The target was a bacterial CXXX repeat peptide modification system protein.

Target sequence, possibly a single domain: MKREKVGVVTKEEGEEILKLYERKLALKEILPSLNSGLLSDEQKNELYEKVLLDTGRTNSAFQLWWDKKSSKYNWKFVENGQWTIDFDTNEIFLVTN

Starting nanobody, numbered sequentially along the chain: QVQLVESGGGLVQAGGSLRLSCAVSGRTFGRLNSGWFRQAPGKEREFVATILKLYGLKLYADSVKGRFTISRDTAKNMVFLQMNSLKIEDTALYYCAVAWPYSEYLPDQEEAYDYWGQGTQVTVSS

Here is the predicted structure of the unmutated complex.
């Protein structure tokens, strides 16, 4: 696996994508909690629809951020590569095999 | 480094109320789940309540449902536990804890929590 720095985003832009990333993870975490004994069946039903819709919206917003920033900054791209971000430095890397 | 300091413990008669507070240091508090655990003498530490960052979802141990309320104030980096209708069996050292939301453990498990306070004593007398 090869990792090449191709850009950097602003602190504000990095904070935007970090919030979306953390929300994606939190939505995944709550699904096991819906299966635990801590919630009533009524509470589980009320949350289930909300979680499914929110997951879809959050995933779409996450992808939109990547689309907008890659268009704004014109990072180097290769057909079988993908971009990643270092949340501590806001650096963008191109990852290839 | 995240540091947690509990306060508000004390001696109270059965049927009374107390409010525990937990001050959480650092800029990361708004990104964390927050919870309360307690340990009575000679017993293992047990889950009391948690409030998840996501939706502010509140989860409670069966033994405290309807009597205890967890809350937080993100602007002040504070977590609270309002304890009403206190019973002698609520006597314990109460710990505040915080966790990143992407743990492999469930929110009622100690292993889910990354940072812990030193505890505040609650004693309920008859």
């Amino acid at each position: 696996m090869k990792r090449e720095k191709v850009g950097v985003v602003t602190k504000e832009e990095g904070e935007e994508i970090l919030k979306l990333y953390e929300r994606k993870l939190a939505l995944k975490e709550i699904l096991p909690s819906l299966n635990s004994g801590l919630l009533s069946d009524e509470q589980k039903n009320e949350l289930y629809e909300k979680v499914l819709l929110d997951t879809g919206r959050t995933n779409s917003a996450f992808q939109l951020w990547w689309d907008k920033k890659s268009s704004k900054y014109n990072w180097k791209f290769v057909e079988n590569g993908q971009w990643t971000i270092d949340f501590d430095t806001n650096e963008i890397f191109l990852v290839t095999n | 480094q995240v540091q947690l300091v509990e306060s508000g413990g004390g001696l109270v008669q059965a049927g009374g109320s107390l409010r525990l507070s937990c001050a959480v240091s650092g800029r990361t508090f708004g990104r964390l789940n927050s919870g309360w655990f307690r340990q009575a003498p000679g017993k293992e530490r047990e889950f009391v309540a948690t409030i998840l960052k996501l939706y502010g979802l509140k989860l409670y141990a069966d033994s405290v449902k309807g009597r205890f309320t967890i809350s937080r104030d993100t602007a002040k980096n504070m977590v609270f536990l309002q304890m009403n209708s206190l019973k002698i069996e609520d006597t314990a050292l109460y710990y505040c804890a915080v966790a990143w939301p992407y743990s492999e453990y469930l929110p009622d498990q100690e292993e889910a929590y990354d940072y812990w306070g030193q505890g505040t004593q609650v004693t309920v007398s008859s």

All structures and binding changes described here were predicted by computation, and none was observed in an experiment.

The mutant p.Arg31His/p.Tyr55Phe was expected to be a weaker binder than the starting design, which remained the baseline. Arg31 in CDR1 had formed a salt bridge with target Glu22, while Tyr55 in CDR2 lay against target Ile30, Leu47 and Lys50 and hydrogen-bonded to Asp54. The mutant could not be placed reliably. Histidine is usually uncharged and phenylalanine lacks a hydroxyl, so either polar link may have been missed.

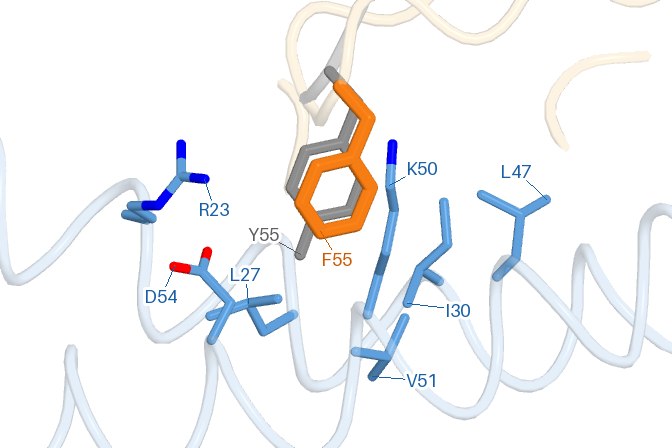
The p.Tyr55Phe mutation near target Ile30, Leu47, Lys50 and Asp54, with the old side chain gray, the new one orange and target residues blue. These views use one predicted model apiece and draw its polar contacts as dashes; only those that persist from model to model count as bonds in the text.

With p.Gly56Ser/p.Ser103Pro/p.Pro107Val, the predicted effect was positive, and this became the baseline. In CDR3, Pro103 reached target Lys28 where serine had made no lasting contact, and position 107 moved from target Ser33 to Glu29. The binder's Tyr102 left target Leu25 but gained a backbone hydrogen bond to Glu29. Relocating the proline may have reshaped the loop to suit this helix. Position 56 in CDR2 remained unengaged.

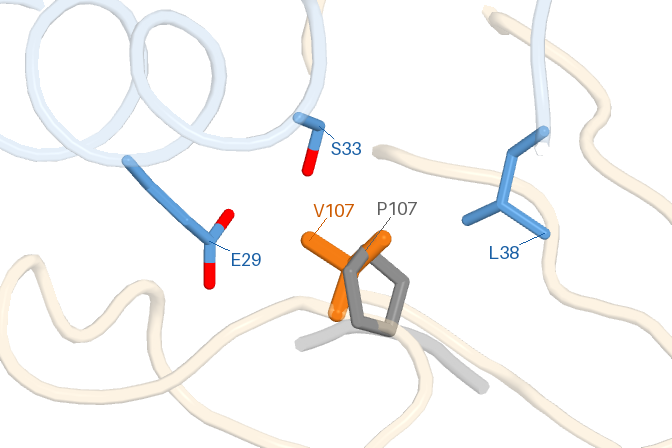
The p.Pro107Val mutation with target Glu29, Ser33 and Leu38.

The pair p.Lys53Ser/p.Trp100Phe came out behind in the prediction. Ser53 in CDR2 grazed target Ala26, whereas Phe100 in CDR3 lost the tryptophan's faint contact with target Glu22 and Glu29. A salt bridge even appeared between binder Arg27 and target Asp88, so the contacts did not readily explain the decline.

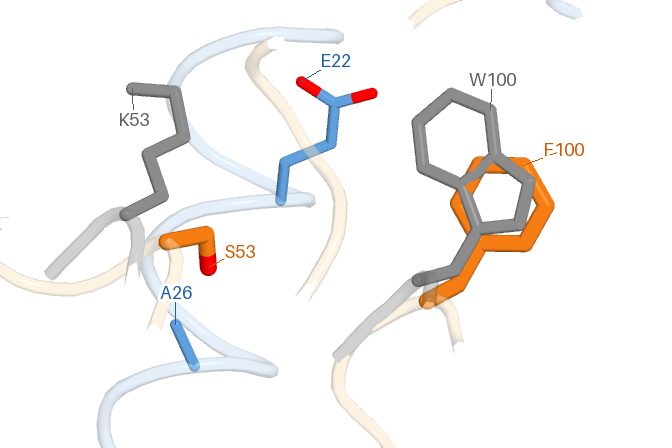
The p.Trp100Phe and p.Lys53Ser mutations with target Glu22 and Ala26.

For p.Leu54Met/p.Pro101Phe, the predicted effect was strongly negative. Leu54 in CDR2 had nestled against target Ala26, Leu27 and Ile30, with Pro101 of CDR3 also meeting Ala26. No dependable binding geometry emerged for the mutant. A small alanine lets a partner approach closely, so a longer methionine or a bulky phenylalanine may have crowded this patch.

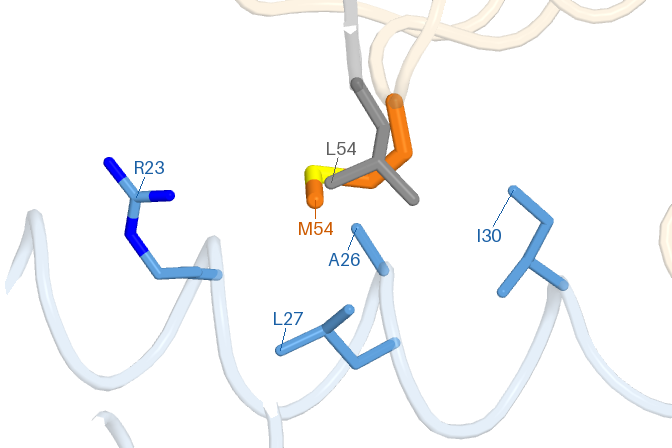
The p.Leu54Met mutation with target Arg23, Ala26, Leu27 and Ile30.

The mutant p.Leu54His/p.Tyr55Val/p.Tyr105Phe was expected to be a much weaker binder, and its position on the target was uncertain. Histidine brought polarity to leucine's hydrophobic patch, and valine was probably too short to replace the tyrosine along target Leu47, Lys50 and Asp54. Tyr105 in CDR3 had only brushed target Glu29, making the CDR2 mutations the likelier causes.

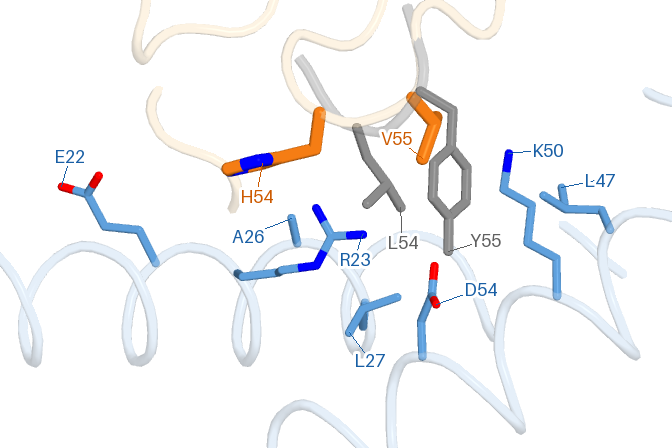
The p.Leu54His and p.Tyr55Val mutations, overlaid on the baseline pose, near target Ala26, Leu27, Leu47, Lys50 and Asp54.

The prediction put p.Tyr55Glu/p.Pro103Val far behind, without a trustworthy complex. Glutamate replaced the ring that hydrogen-bonded to target Asp54 with a negative charge that could repel it. Valine also removed the backbone restraint of Pro103, which had rested against target Lys28.

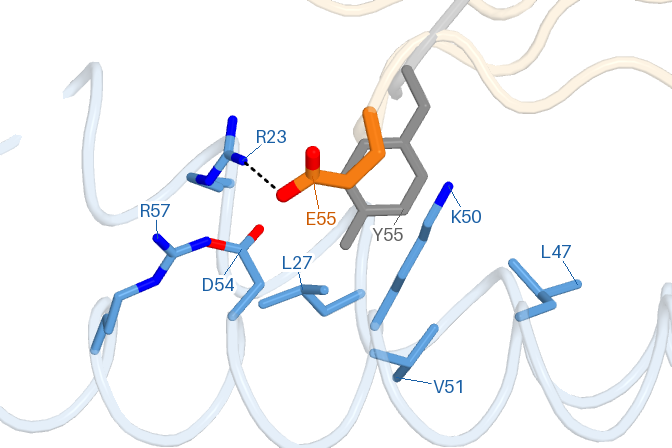
The p.Tyr55Glu mutation near target Leu47, Lys50, Val51 and Asp54.

Combining p.Arg31Lys/p.Leu54Lys/p.Asp108Asn had a large negative predicted effect and left the binding mode unresolved. Lys31 retained the charge that had paired with target Glu22, though with a different shape, and Asn108 neutralized a CDR3 residue beside target Leu38. Lys54 looked the harshest change, since burying a charge against target Leu27 and Ile30 would be costly.

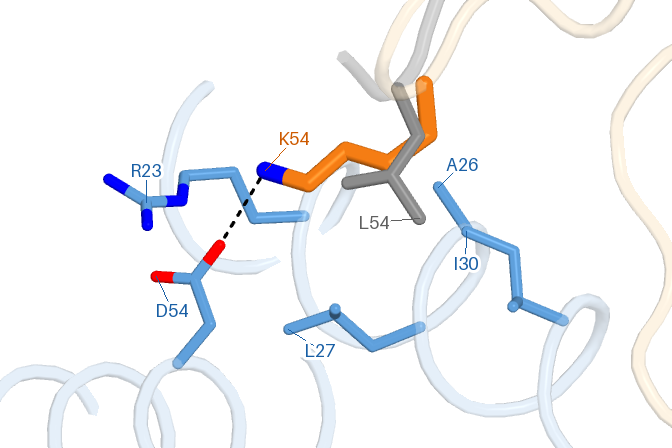
The p.Leu54Lys mutation near target Ala26, Leu27 and Ile30.

The mutant p.Trp100Arg/p.Asp108Arg came out well behind in the prediction and could not be positioned with confidence. Trp100 had skimmed target Glu22 and Glu29, so arginine might have seemed a natural partner for them. However, the lost ring may have supported CDR3, and a long, positive side chain may have fitted poorly where Asp108 met target Leu38.

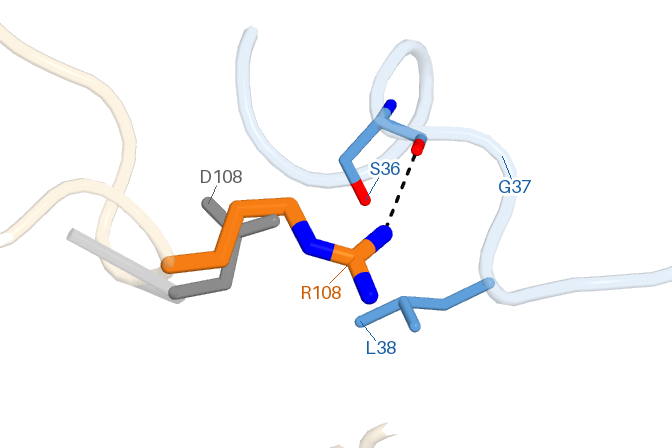
The p.Asp108Arg mutation with target Ser36, Gly37 and Leu38.

A much weaker binder was also expected from p.Leu54Val/p.Trp100Arg, whose placement was unreliable. Valine stayed hydrophobic but was shorter than leucine, perhaps too short to span target Ala26, Leu27 and Ile30. The accompanying loss of Trp100, at the margin of the interface, could equally have contributed.

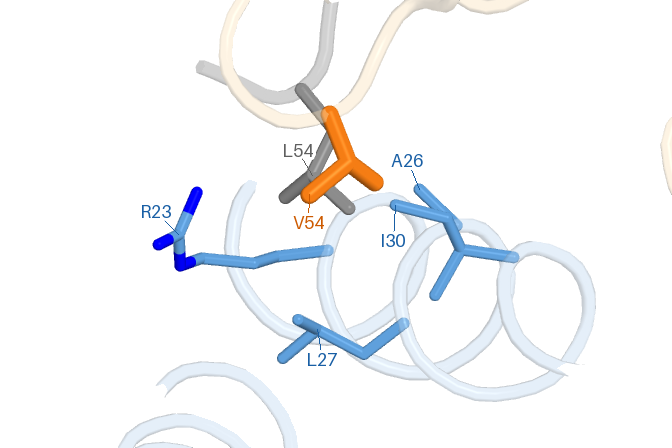
The p.Leu54Val mutation with target Arg23, Ala26, Leu27 and Ile30.

The predicted effect of p.Asn33Tyr/p.Tyr55Asp/p.Leu106Ile was sharply negative, with no well-defined complex. Asn33 in CDR1 had hydrogen-bonded to target Glu29, and Leu106 in CDR3 had leaned on target Pro32. Besides altering those shapes, the mutant put a short acid where Tyr55 had met target Asp54, plausibly trading a hydrogen bond for repulsion.

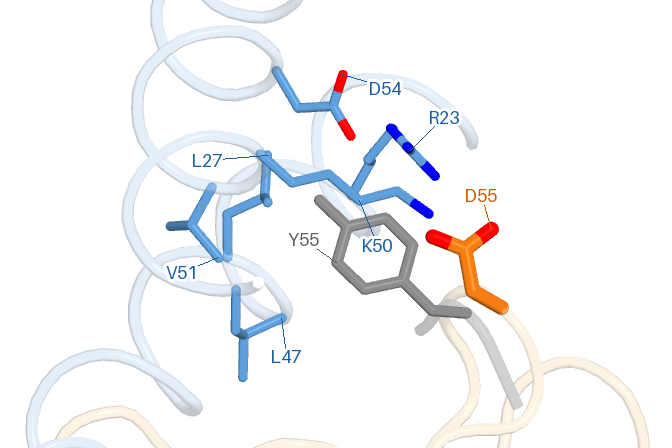
The p.Tyr55Asp mutation, overlaid on the baseline pose, near target Leu47, Lys50 and Asp54.

Within CDR2, p.Leu54Val/p.Leu57Phe fell far behind in the prediction and gave no reliable arrangement. Both leucines had touched target Ile30, with Leu57 also reaching Leu47. Shrinking one and enlarging the other preserved their oily character, suggesting that shape mattered here as well as hydrophobicity.

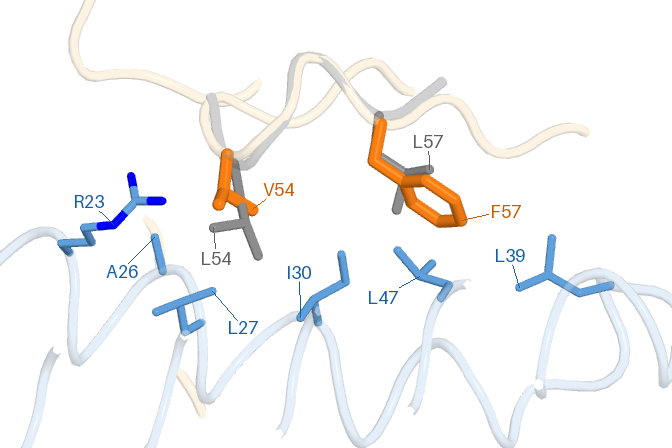
The p.Leu54Val and p.Leu57Phe mutations near target Ala26, Leu27, Ile30, Leu39 and Leu47.

The CDR3 mutant p.Glu104Arg/p.Asp114Glu was expected to be a stronger binder and took over as the baseline. Glu104 had made no stable contact, but Arg104 formed a salt bridge with target Glu29 and lay against Pro32. Position 114 remained out of contact, so the charge reversal was the likelier source of the gain.

Nearby, binder Tyr102 regained target Leu25, and Leu106 reached target Ser33 and Asn35. In exchange, binder Asn33 and Tyr102 gave up their hydrogen bonds to Glu29, and Leu57 lost target Ile30.

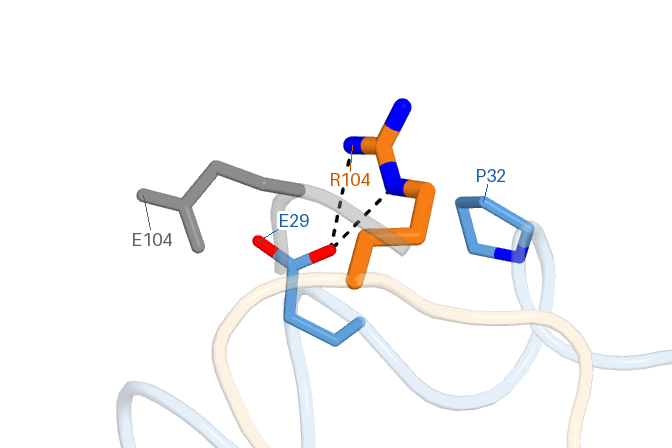
The p.Glu104Arg mutation with target Glu29 and Pro32.

With p.Leu106Gly/p.Val107Pro/p.Asp108Asn, the predicted effect was negative. Gly106 kept only a trace of leucine's contact with target Ser33 and none with Asn35. Pro107 touched target Ser33 and Leu34 but lost valine's backbone hydrogen bond to Ser33, consistent with proline having no amide hydrogen. Asn108 still hydrogen-bonded to target Asn35, though it no longer nestled against it. Binder Leu52, Leu59 and Pro101 also lost contacts, suggesting a wider loosening.

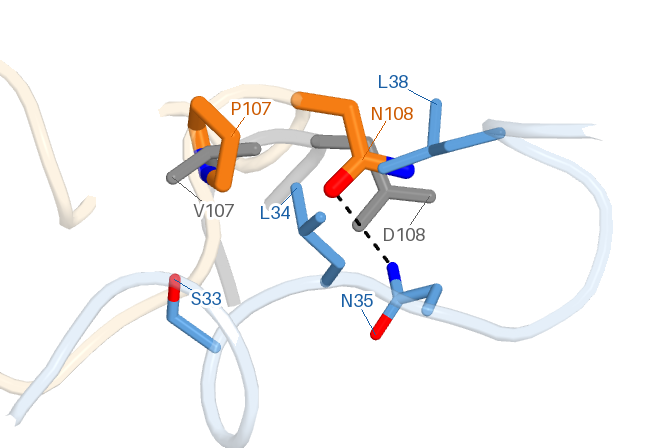
The p.Val107Pro and p.Asp108Asn mutations with target Ser33, Leu34, Asn35 and Leu38.

The mutant p.Arg31Val/p.Asp108Gln came out far behind in the prediction. Val31 had no lasting contact in place of the salt bridge to target Glu22. Gln108 retained target Leu38 but lost Asn35, hydrogen bond included, and binder Leu106 also parted from Asn35. Asparagine had preserved that bond, so glutamine's extra length may have mattered more than its lack of charge.

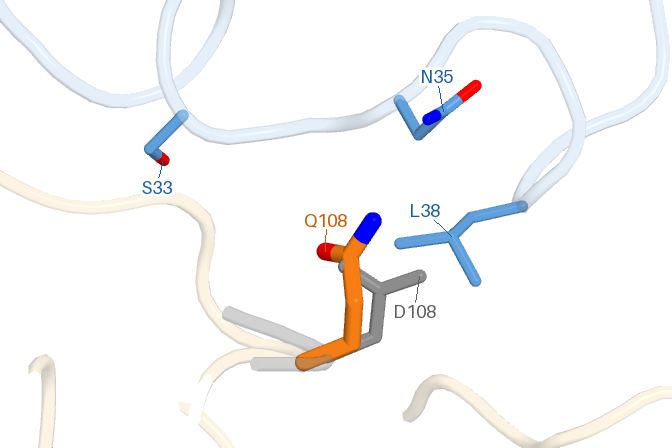
The p.Asp108Gln mutation with target Ser33, Asn35 and Leu38.

For p.Leu54Phe/p.Tyr55Glu/p.Leu59Val, the expectation was a considerably weaker binder with an uncertain orientation. Phenylalanine added bulk at the patch around target Ala26, and glutamate again brought a like charge toward target Asp54. Valine shortened a CDR2 side chain that had reached target Leu38 and Leu39. Any of these could have disturbed the fit.

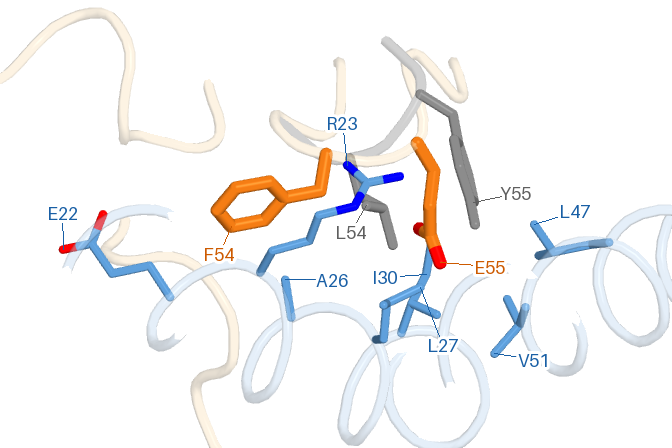
The p.Tyr55Glu and p.Leu54Phe mutations, overlaid on the baseline pose, near target Ala26, Leu27, Ile30 and Leu47.

The set p.Arg31Phe/p.Tyr55His/p.Tyr102Phe had a strongly negative predicted effect, and no convincing complex formed in the model. Target Glu22 had been held by a salt bridge from Arg31 and a hydrogen bond from Tyr102, and phenylalanine side chains could supply neither. The smaller His55 may also have fallen short of target Asp54.

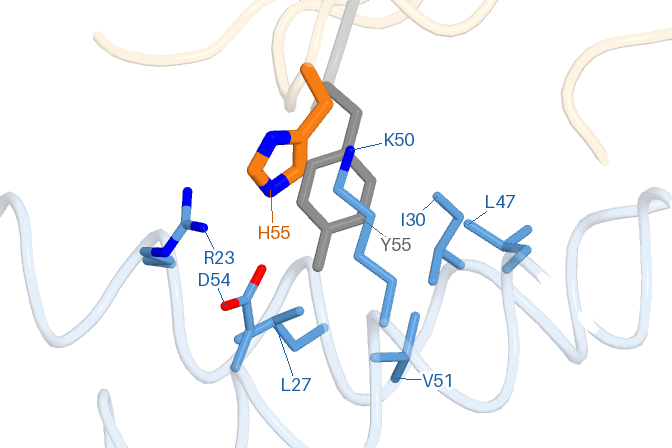
The p.Tyr55His mutation, overlaid on the baseline pose, near target Leu47, Lys50 and Asp54.

The pair p.Ala99Gly/p.Tyr105Gly came out ahead in the prediction and was carried forward as the baseline. Neither CDR3 position changed its own contacts: 99 stayed unengaged and 105 still just grazed target Ser33. Instead, Pro101 shifted from target Ala26 to Glu22, Tyr102 gained Ala26 and Pro103 gained Glu29, while binder Leu52 lost target Ile30. The glycines may have freed the loop to settle more closely along the helix.

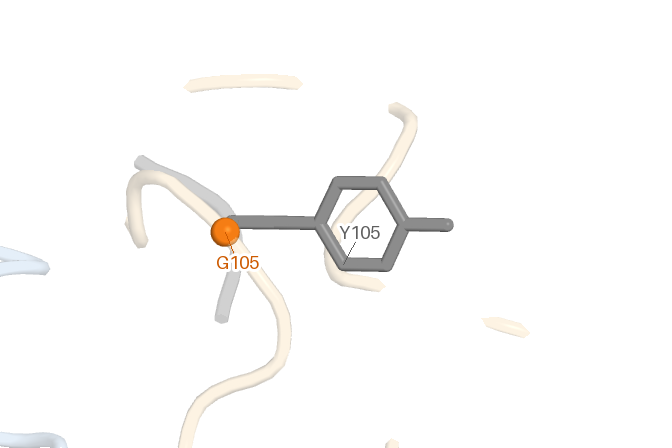
The p.Tyr105Gly mutation, with no target residue close enough to be drawn.

The mutant p.Tyr55Phe/p.Leu59Asn was expected to be a far weaker binder, and its docking was uncertain. Phenylalanine again removed the hydroxyl suited to target Asp54, while asparagine put a polar group where Leu59 had met target Leu39. Both mutants containing Phe55 had now lost ground, although each carried another mutation.

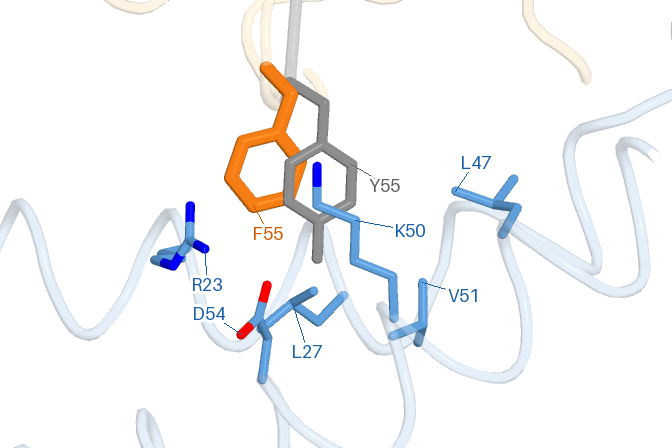
The p.Tyr55Phe mutation, overlaid on the baseline pose, near target Leu47, Lys50 and Asp54.

The prediction placed p.Pro101Thr/p.Pro103Leu/p.Gly105Thr well behind. Thr101 met target Ala26 instead of Glu22. Leu103 only brushed target Glu29, where proline had covered Glu29, Ile30 and Ser33, and Thr105 moved its faint contact from Ser33 to Glu29. Binder Leu57 and Leu106 found new contacts, but Tyr102 lost target Ala26, Leu106 lost Asn35 and Val107 lost its backbone bond to Ser33. The prolines and glycine had probably helped define the loop's shape.

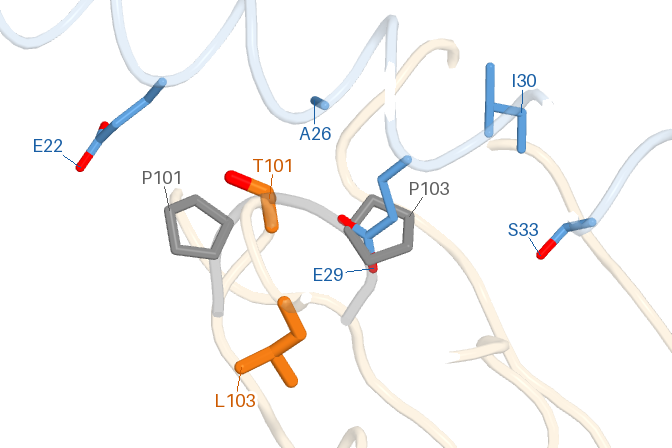
The p.Pro103Leu and p.Pro101Thr mutations with target Glu22, Ala26, Glu29, Ile30 and Ser33.

The best design overall carried p.Gly56Ser/p.Ala99Gly/p.Ser103Pro/p.Glu104Arg/p.Tyr105Gly/p.Pro107Val/p.Asp114Glu. It was expected to be a much stronger binder than the starting nanobody, and its interface was modelled with confidence.

Final sequence: QVQLVESGGGLVQAGGSLRLSCAVSGRTFGRLNSGWFRQAPGKEREFVATILKLYSLKLYADSVKGRFTISRDTAKNMVFLQMNSLKIEDTALYYCAVGWPYPRGLVDQEEAYEYWGQGTQVTVSS

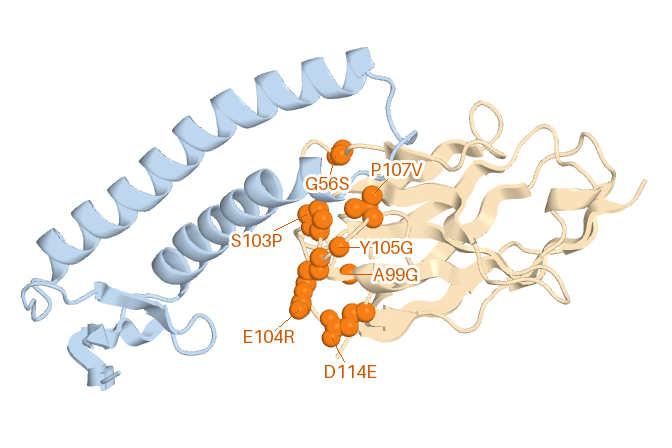
The whole final complex, with the target pale blue, the binder pale orange and the side chains that differ from the start as orange spheres.

Because mutations always came in groups, the preferences of individual positions were inferred. The predictions favored keeping the CDR2 core: a leucine at 54 for target Ala26, Leu27 and Ile30, a tyrosine at 55 to lie along Leu47 and Lys50 and hydrogen-bond to Asp54, and a leucine at 59 for target Leu39. They also favored Arg31, which paired with target Glu22 and touched Leu18. At the edge, framework Lys65 hydrogen-bonded to the backbone of target Gly37.

In CDR3, the predictions favored Pro101, Tyr102 and Pro103 along the target helix from Glu22 to Ser33, with glycines at 99 and 105. Leu106 covered target Ser33 and Asn35, position 107 needed a free backbone amide for Ser33, and a short, polar Asp108 suited Asn35 beside Leu38. Arg104 accompanied a predicted gain, although its salt bridge to target Glu29 was not among the final contacts. The changes to avoid were charge or altered size at 54, acids or loss of the tyrosine hydroxyl at 55, loss of arginine at 31, longer side chains at 108 and replacement of the prolines at 101 and 103.